Researcher: The surface this nanobody covers combines a helix face, a loop and the strand that follows it. The target is a recombinase-like zinc beta ribbon protein from Micromonosporaceae.

Target sequence: MMVDYPDPAGYPLAALIHCADCRTPMTPAVRAATRVYRCTGACRNEIDALHAETLMWDRAAARQPQLARPRLPADRRREVFASLLTEVYARGPSSWLSLRASWIDRRRRAADPTPPPAG

Starting nanobody: QVQLQESGGGLVQAGGSLRLTCALSERIPSSYQMGWFRQPPGKEREFVASLFVAIGRTHYTDSVKGRFTISRDNAENTLYLQMNSLKTEDTAVYYCAAQKPYVDDSSEDAGYWGQGTQVTVSS

Predicted complex (target, then binder):
């Protein structure tokens, strides 16, 4: 049943964010009307989705300043994250969050949508 | 390097109020999380309250909800903890903390802690 999972398109870090303690994926979820990422491992930790997404977007914009201007919908932000990040590890709780990111090699990415000019 | 200094602690009777102040030595980006922790006598340091200014999110441990309020004055580089309806179990050394909640591959990803201020609530 897909009713238990909110649409991943509304979660820019879906498929990228992992629990640092359990080293397992964290999945989209909702707690008390708040979007969260929930650990799929034993700790079952939940972290505030907007908090984590805002922090990671600030880091992405620091690496590519053109990202700091536009407000992008969640689906587009997810695509940007997927092009820049290998994975993110999160340690909660939401009250004192810690994130660590692994970034794709800045010189060249396999998913670069603008290949070098060939003519 | 950010330095944090707490003040405003002291001795107060149960039911009273105190306001703790944390002065930061420099302005920090709104992407930092800031908070208060406390260490009761003979116990481990525990979370009290936090603030993530960029999205206006606050968190409180259950035992202080409705009694404590965390706030920030960005212009003055200060963080506050307003403590009302104090109880003897609130007796502790209170610590201010600030941390970038994300870590690069750089060697410096530290959180910053103050030295603490004593709060003693007498019956």
């Amino acid at each position: 049943m897909m009713v238990d999972y909110p649409d991943p398109a509304g979660y820019p870090l879906a498929a990228l964010i992992h629990c640092a303690d359990c080293r397992t994926p964290m999945t989209p979820a909702v707690r008390a009307a708040t979007r969260v990422y929930r650990c799929t491992g034993a700790c079952r930790n939940e972290i505030d989705a907007l908090h984590a997404e805002t922090l990671m977007w600030d880091r992405a914009a620091a690496r590519q300043p053109q990202l700091a201007r536009p407000r992008l919908p969640a689906d587009r932000r997810r695509e940007v994250f997927a092009s820049l990040l290998t994975e993110v590890y999160a340690r909660g709780p939401s009250s004192w969050l810690s994130l660590r990111a692994s970034w794709i090699d800045r010189r060249r990415r396999a998913a670069d949508p603008t290949p070098p000019p060939a003519g | 390097q950010v330095q944090l200094q707490e003040s405003g602690g002291g001795l107060v009777q149960a039911g009273g109020s105190l306001r703790l102040t944390c002065a930061l030595s420099e302005r920090i980006p709104s992407s930092y999380q800031m908070g208060w922790f406390r260490q009761p006598p003979g116990k481990e340091r525990e979370f009290v309250a936090s603030l993530f200014v960029a999205i206006g999110r606050t968190h409180y441990t259950d035992s202080v909800k409705g009694r404590f309020t965390i706030s920030r004055d960005n212009a003055e580089n200060t963080l506050y903890l307003q403590m009302n309806s104090l109880k003897t179990e609130d007796t502790a050394v209170y610590y201010c903390a600030a941390q970038k909640p994300y870590v690069d591959d750089s060697s410096e990803d530290a959180g910053y802690w103050g030295q603490g201020t004593q709060v003693t609530v007498s019956s």

Modeller: Every structure and outcome here is computed, not measured. Residues are numbered sequentially, with no antibody scheme. Each round's mutations are made on the parent, the best design so far.

Researcher: The first round changes G to Q at position 35 in CDR1 and Q to F at position 99 in CDR3. G35 grazes target W96, while Q99 packs against it and hydrogen-bonds to it. Does this improve binding?

Modeller: No, the prediction is a large regression, with no reliable pose. Two bulkier residues may crowd the space for target W96, though neither can be blamed alone.

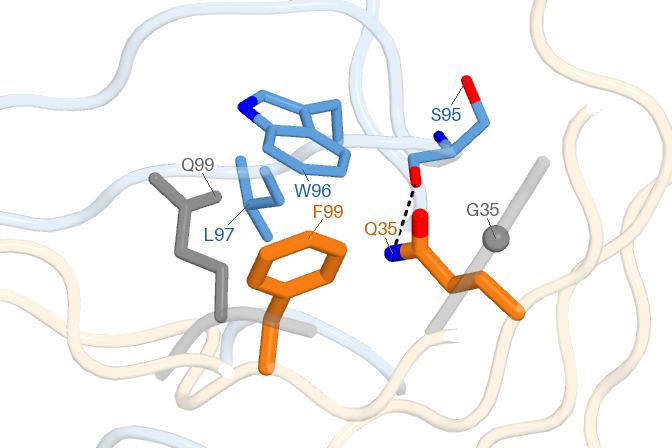
Q to F at position 99 and G to Q at position 35 near target W96, with old side chains gray, new ones orange and target residues blue. Dashes in these pictures mark polar contacts in a single prediction; some don't hold up in repeat predictions, and the text doesn't count them.

Researcher: Take Q to L at position 33, A to F at position 97 and P to K at position 101. Q33 and A97 contact target W96, and Q33 hydrogen-bonds to the target L97 backbone. P101 touches target L55 and pairs backbones with target L99. Tell me what this does to affinity.

Modeller: It lowers predicted affinity sharply, and the pose becomes uncertain. Framework-adjacent F97 could obstruct the tryptophan, and K101 may bring charge to a greasy patch.

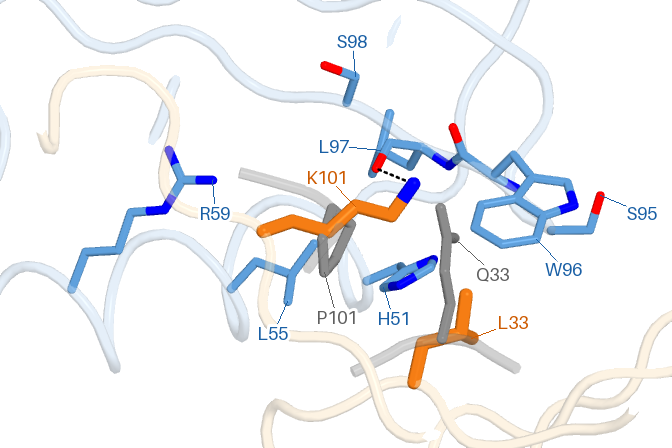
P to K at position 101 and Q to L at position 33, with target L55, W96 and L97.

Researcher: Suppose we had S to A at position 31 and S to W at position 50. S31 brushes target L55 and D58. S50, in CDR2, contacts target W96 and hydrogen-bonds to the target S95 backbone. Would the binder be poorer?

Modeller: Yes, poorer in the prediction. A31 changes little. W50 packs against target H51 and W96, but the hydrogen bond goes, as does binder H59's contact with target S95. A small hydroxyl probably fits this loop better.

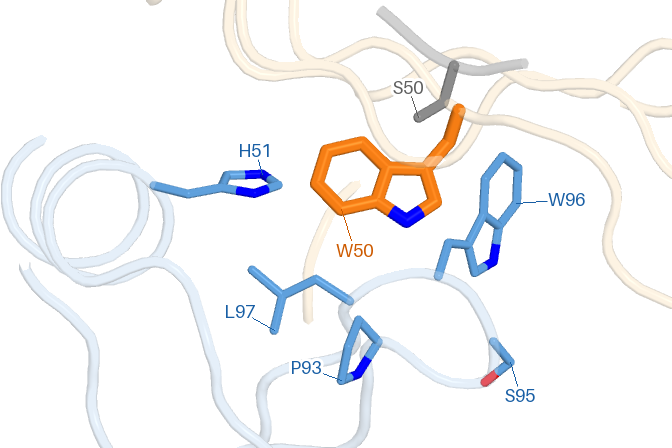
S to W at position 50, with target H51, S95 and W96.

Researcher: Next come Q to R at position 99, which contacts target W96, and V to I at position 103, whose backbone pairs with target L99. Is that an improvement?

Modeller: Yes, a predicted improvement, and it becomes the parent. R99 still packs against target W96, without the hydrogen bond, and I103 keeps the pairing. Binder Q33 gains hydrogen bonds to the target S94 and S95 backbone. Arginine can lie favorably along an aromatic ring, but either mutation could be responsible.

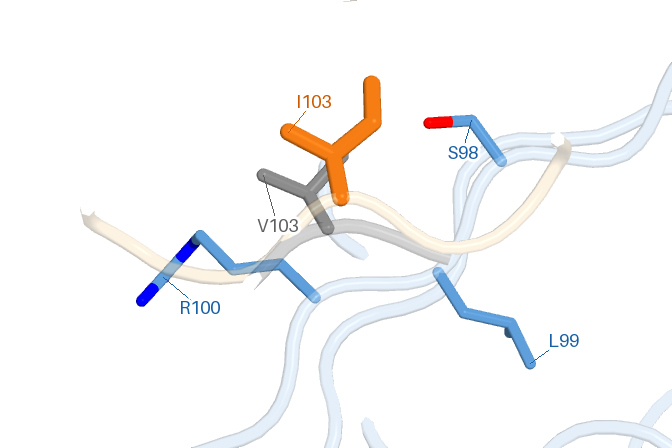
V to I at position 103, with target S98, L99 and R100.

Researcher: Consider F to E at position 52, R to K at position 57 and I to V at position 103. F52 rests on target H51, T54 and L55, R57 forms a salt bridge with target D48, and I103 pairs with target L99. What happens to affinity?

Modeller: Predicted affinity falls steeply, and no dependable pose emerges. Valine is the starting residue and lysine keeps the charge, so I suspect the acid replacing a ring against the helix.

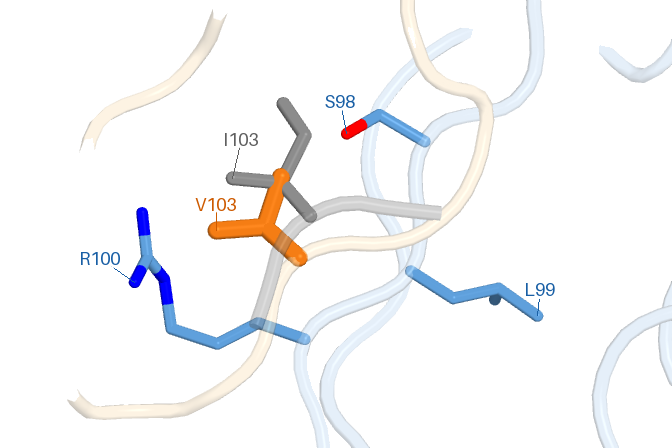
I to V at position 103, with target S98, L99 and R100.

Researcher: Suppose we had R to G at position 57, R to I at position 99 and Y to I at position 102. The old residues touch target D48, target W96, and target R59 and L99, respectively. Would binding be poorer?

Modeller: Yes, far poorer as modelled. I99 still meets target W96, and I102 adds target L55 and M56 to its contacts. But G57 loses the salt bridge, and binder Q33 loses its new hydrogen bonds. Extra nonpolar contact apparently cannot compensate.

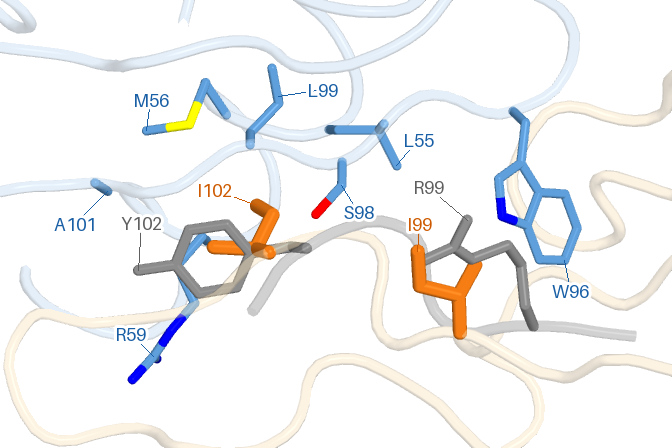
Y to I at position 102 and R to I at position 99, with target L55, M56, R59 and W96.

Researcher: What about Q to D at position 33 and P to T at position 101? Q33 contacts target H51 and W96 and bonds to the loop backbone, while P101 touches target L55 and pairs with L99. Does binding improve?

Modeller: No, a large predicted regression. T101 keeps proline's contacts and adds target L97, but D33 trades all its loop contacts for a hydrogen bond to target H51. A carboxylate may be unwelcome near backbone carbonyls.

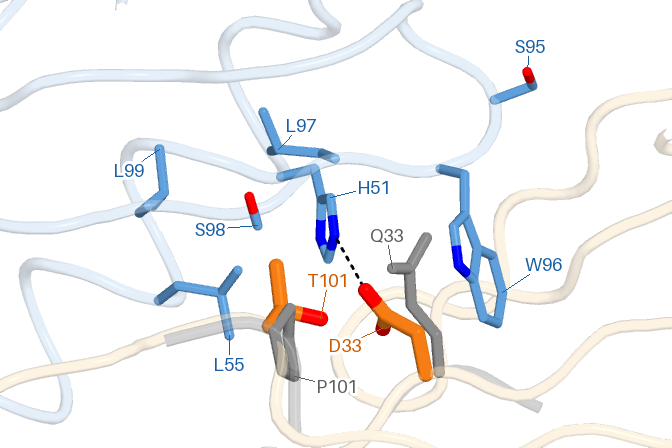
Q to D at position 33 and P to T at position 101, with target H51, L55, W96 and L97.

Researcher: Tell me what F to W at position 52 does alone. The phenylalanine lies against target H51, T54 and L55.

Modeller: It lowers predicted affinity. W52 touches the same residues, so the contacts don't explain it. The larger ring may fit less comfortably.

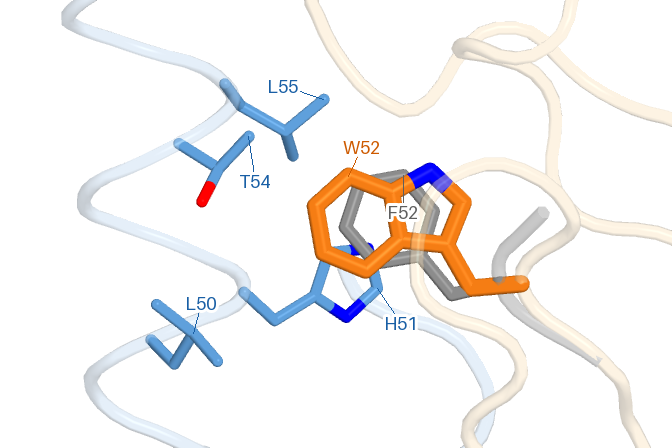
F to W at position 52, with target H51, T54 and L55.

Researcher: Suppose we had S to Y at position 50, Y to D at position 102 and I to W at position 103. S50 holds target S95 and W96, Y102 contacts target R59 and L99, and I103 pairs with that L99. Would the binder be poorer?

Modeller: Yes, much poorer in the prediction, with no trustworthy pose. This again puts a large ring at position 50, though losing tyrosine's packing or crowding the strand could also matter.

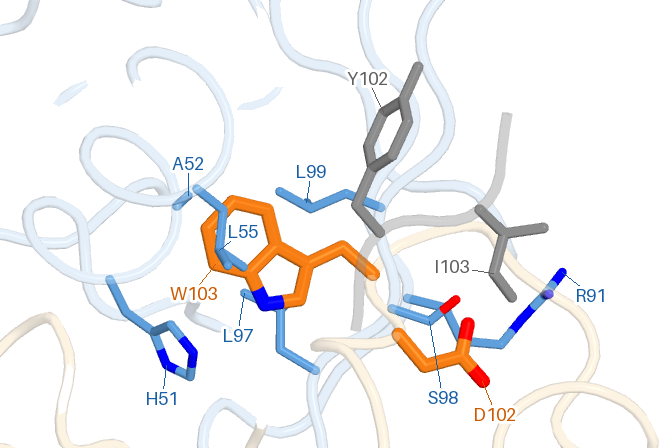
I to W at position 103 and Y to D at position 102, laid onto the parent's pose near target L55, L97 and L99.

Researcher: Now take P to A at position 101, where proline touches target L55 and pairs with L99. Is that an improvement?

Modeller: No, predicted binding is neither better nor worse, so the parent stays. Alanine keeps both contacts. Binder R99 gains a hydrogen bond to the target L97 backbone, while Q33 loses those to target S94 and S95, perhaps an even trade.

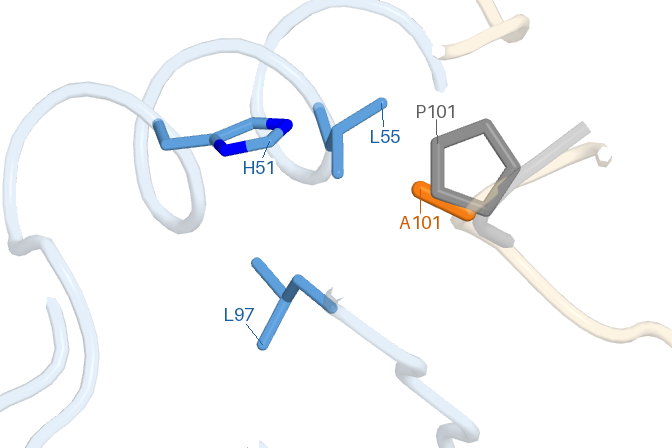
P to A at position 101, with target H51, L55 and L97.

Researcher: Consider I to H at position 55 and R to S at position 99. I55 contacts target L50 and H51, and R99 contacts target W96. What happens to affinity?

Modeller: Predicted affinity drops. H55 retains only target L50, and S99 still touches target W96. Binder H59 gains a hydrogen bond to target D48, but it and Q33 lose loop contacts. Both replacements plausibly offer less nonpolar surface.

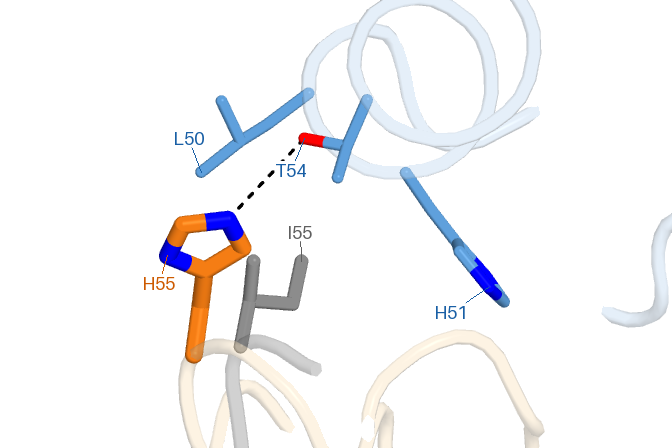
I to H at position 55, with target L50, H51 and T54.

Researcher: Suppose we had Q to A at position 33, A to S at position 54 and S to G at position 106. Q33 contacts target H51 and W96 and bonds to the S94, S95 and L97 backbone. A54 skims target T54, and S106 has no lasting contact. Would binding be poorer?

Modeller: No, it is predicted to be better, and this becomes the parent. A33 only grazes target W96, and G106 grazes target R100. S54 hydrogen-bonds to target D58, binder F52 reaches target S95 and W96, and binder I55 shifts toward target L55. Alanine may make room for F52, so glutamine's hydrogen bonds seem dispensable, but the three mutations share the credit.

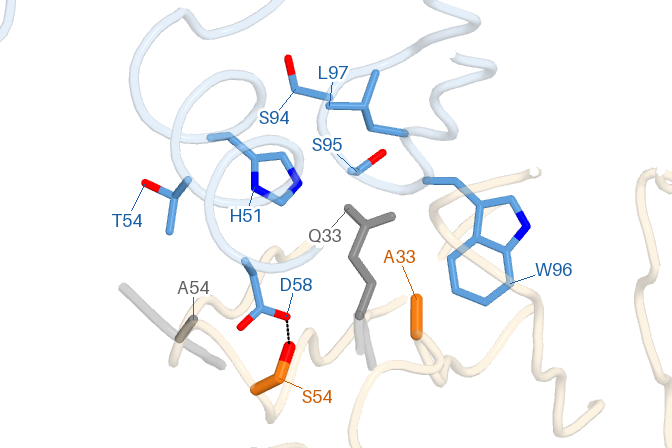
Q to A at position 33 and A to S at position 54, with target H51, D58 and W96.

Researcher: On this parent, take P to A at position 101 again. Proline still touches target L55 and pairs with L99. Does binding improve?

Modeller: Yes, a large predicted improvement, and it is carried forward. A101 leaves target L55 but keeps the pairing. Binder K100's backbone bonds to target S98 and F52 reaches target L97, although binder D104 loses its salt bridge with target R59. Removing proline's ring may let CDR3 settle along the strand, a benefit that appears only with the previous round's mutations present.

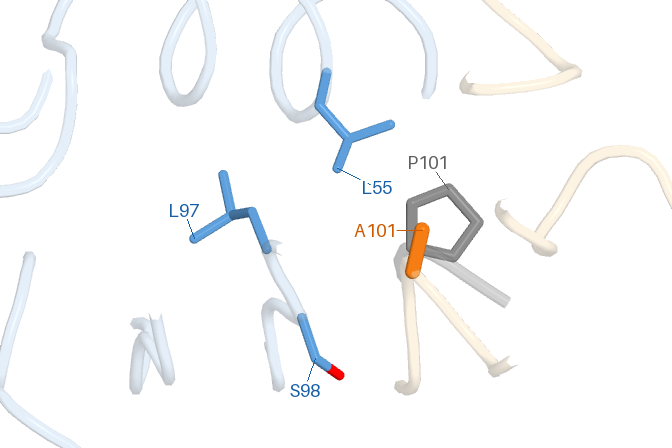
P to A at position 101, with target L55, L97 and S98.

Researcher: Consider F to V at position 52, I to L at position 55 and R to Y at position 99. F52 spans target H51, S95, W96 and L97. I55 contacts target T54, L55 and D58. R99 packs against target W96 and bonds to its backbone. What happens to affinity?

Modeller: Predicted affinity falls sharply. The new leucine keeps the same partners, and Y99 contacts target W96, L97 and S98. But V52 hardly reaches the helix and leaves the loop, while binder S54 and R57 lose hydrogen bonds. Losing the ring between helix and loop is a plausible cause.

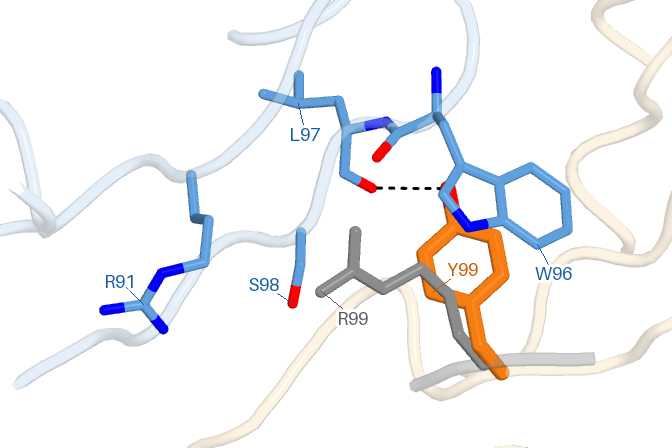
R to Y at position 99, with target W96, L97 and S98.

Researcher: Suppose we had A to V at position 101, where alanine pairs backbones with target L99. Would the binder be poorer?

Modeller: No, it is predicted to be about as good, so the parent stays. V101 keeps the pairing and touches target L55, while binder K100 loses its bond to target S98. Gains and losses seem to cancel.

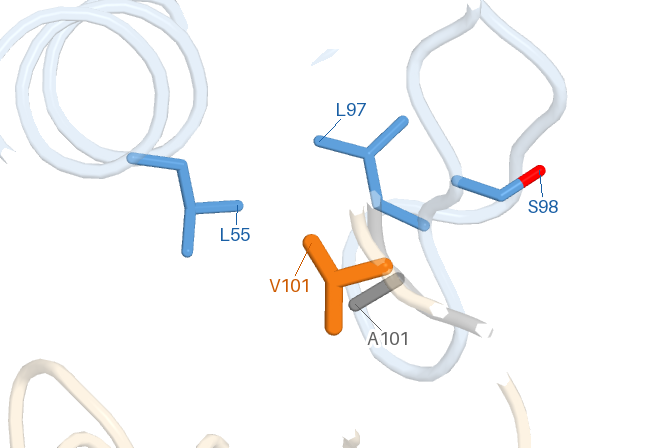
A to V at position 101, with target L55, L97 and S98.

Researcher: Which design comes out best overall?

Modeller: The one carrying A33, S54, R99, A101, I103 and G106. It is predicted to bind far better than the start, with a confidently modelled interface.

Final nanobody: QVQLQESGGGLVQAGGSLRLTCALSERIPSSYAMGWFRQPPGKEREFVASLFVSIGRTHYTDSVKGRFTISRDNAENTLYLQMNSLKTEDTAVYYCAARKAYIDDGSEDAGYWGQGTQVTVSS

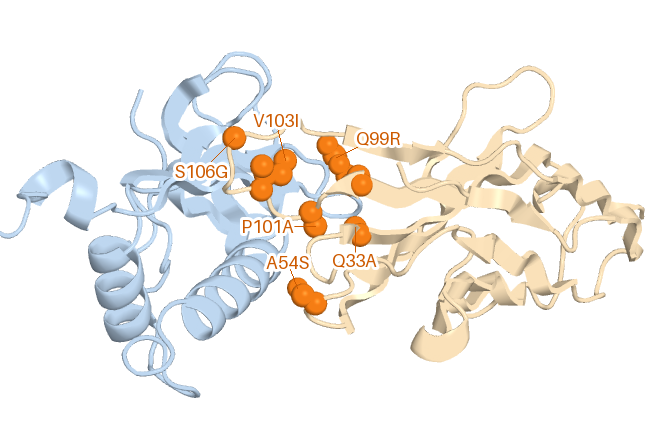
The whole final complex, with the target pale blue, the binder pale orange and side chains that differ from the start as orange spheres.

Researcher: What does this target want from a binder?

Modeller: The predictions favor a pocket for target W96, lined by binder A33, F37, S50, F52, A97 and R99, with the small S50 hydroxyl bonding to the loop backbone. Against the helix, they favor phenylalanine at position 52, an aliphatic residue at position 55, serine at position 54 for target D58, and arginine at position 57, which ends up on target H51.

Along the strand, they favor backbone pairing through binder positions 101 and 103, with alanine or valine at 101 once the other mutations are in place. Binder Y102 and D104 meet target W103, and binder D109 forms a salt bridge with target R91.

They disfavor tryptophan at position 52. Less certainly, since those mutations come in groups, they disfavor bulk at positions 35, 50 and 97, acids at positions 33 and 52, and shrinking F52.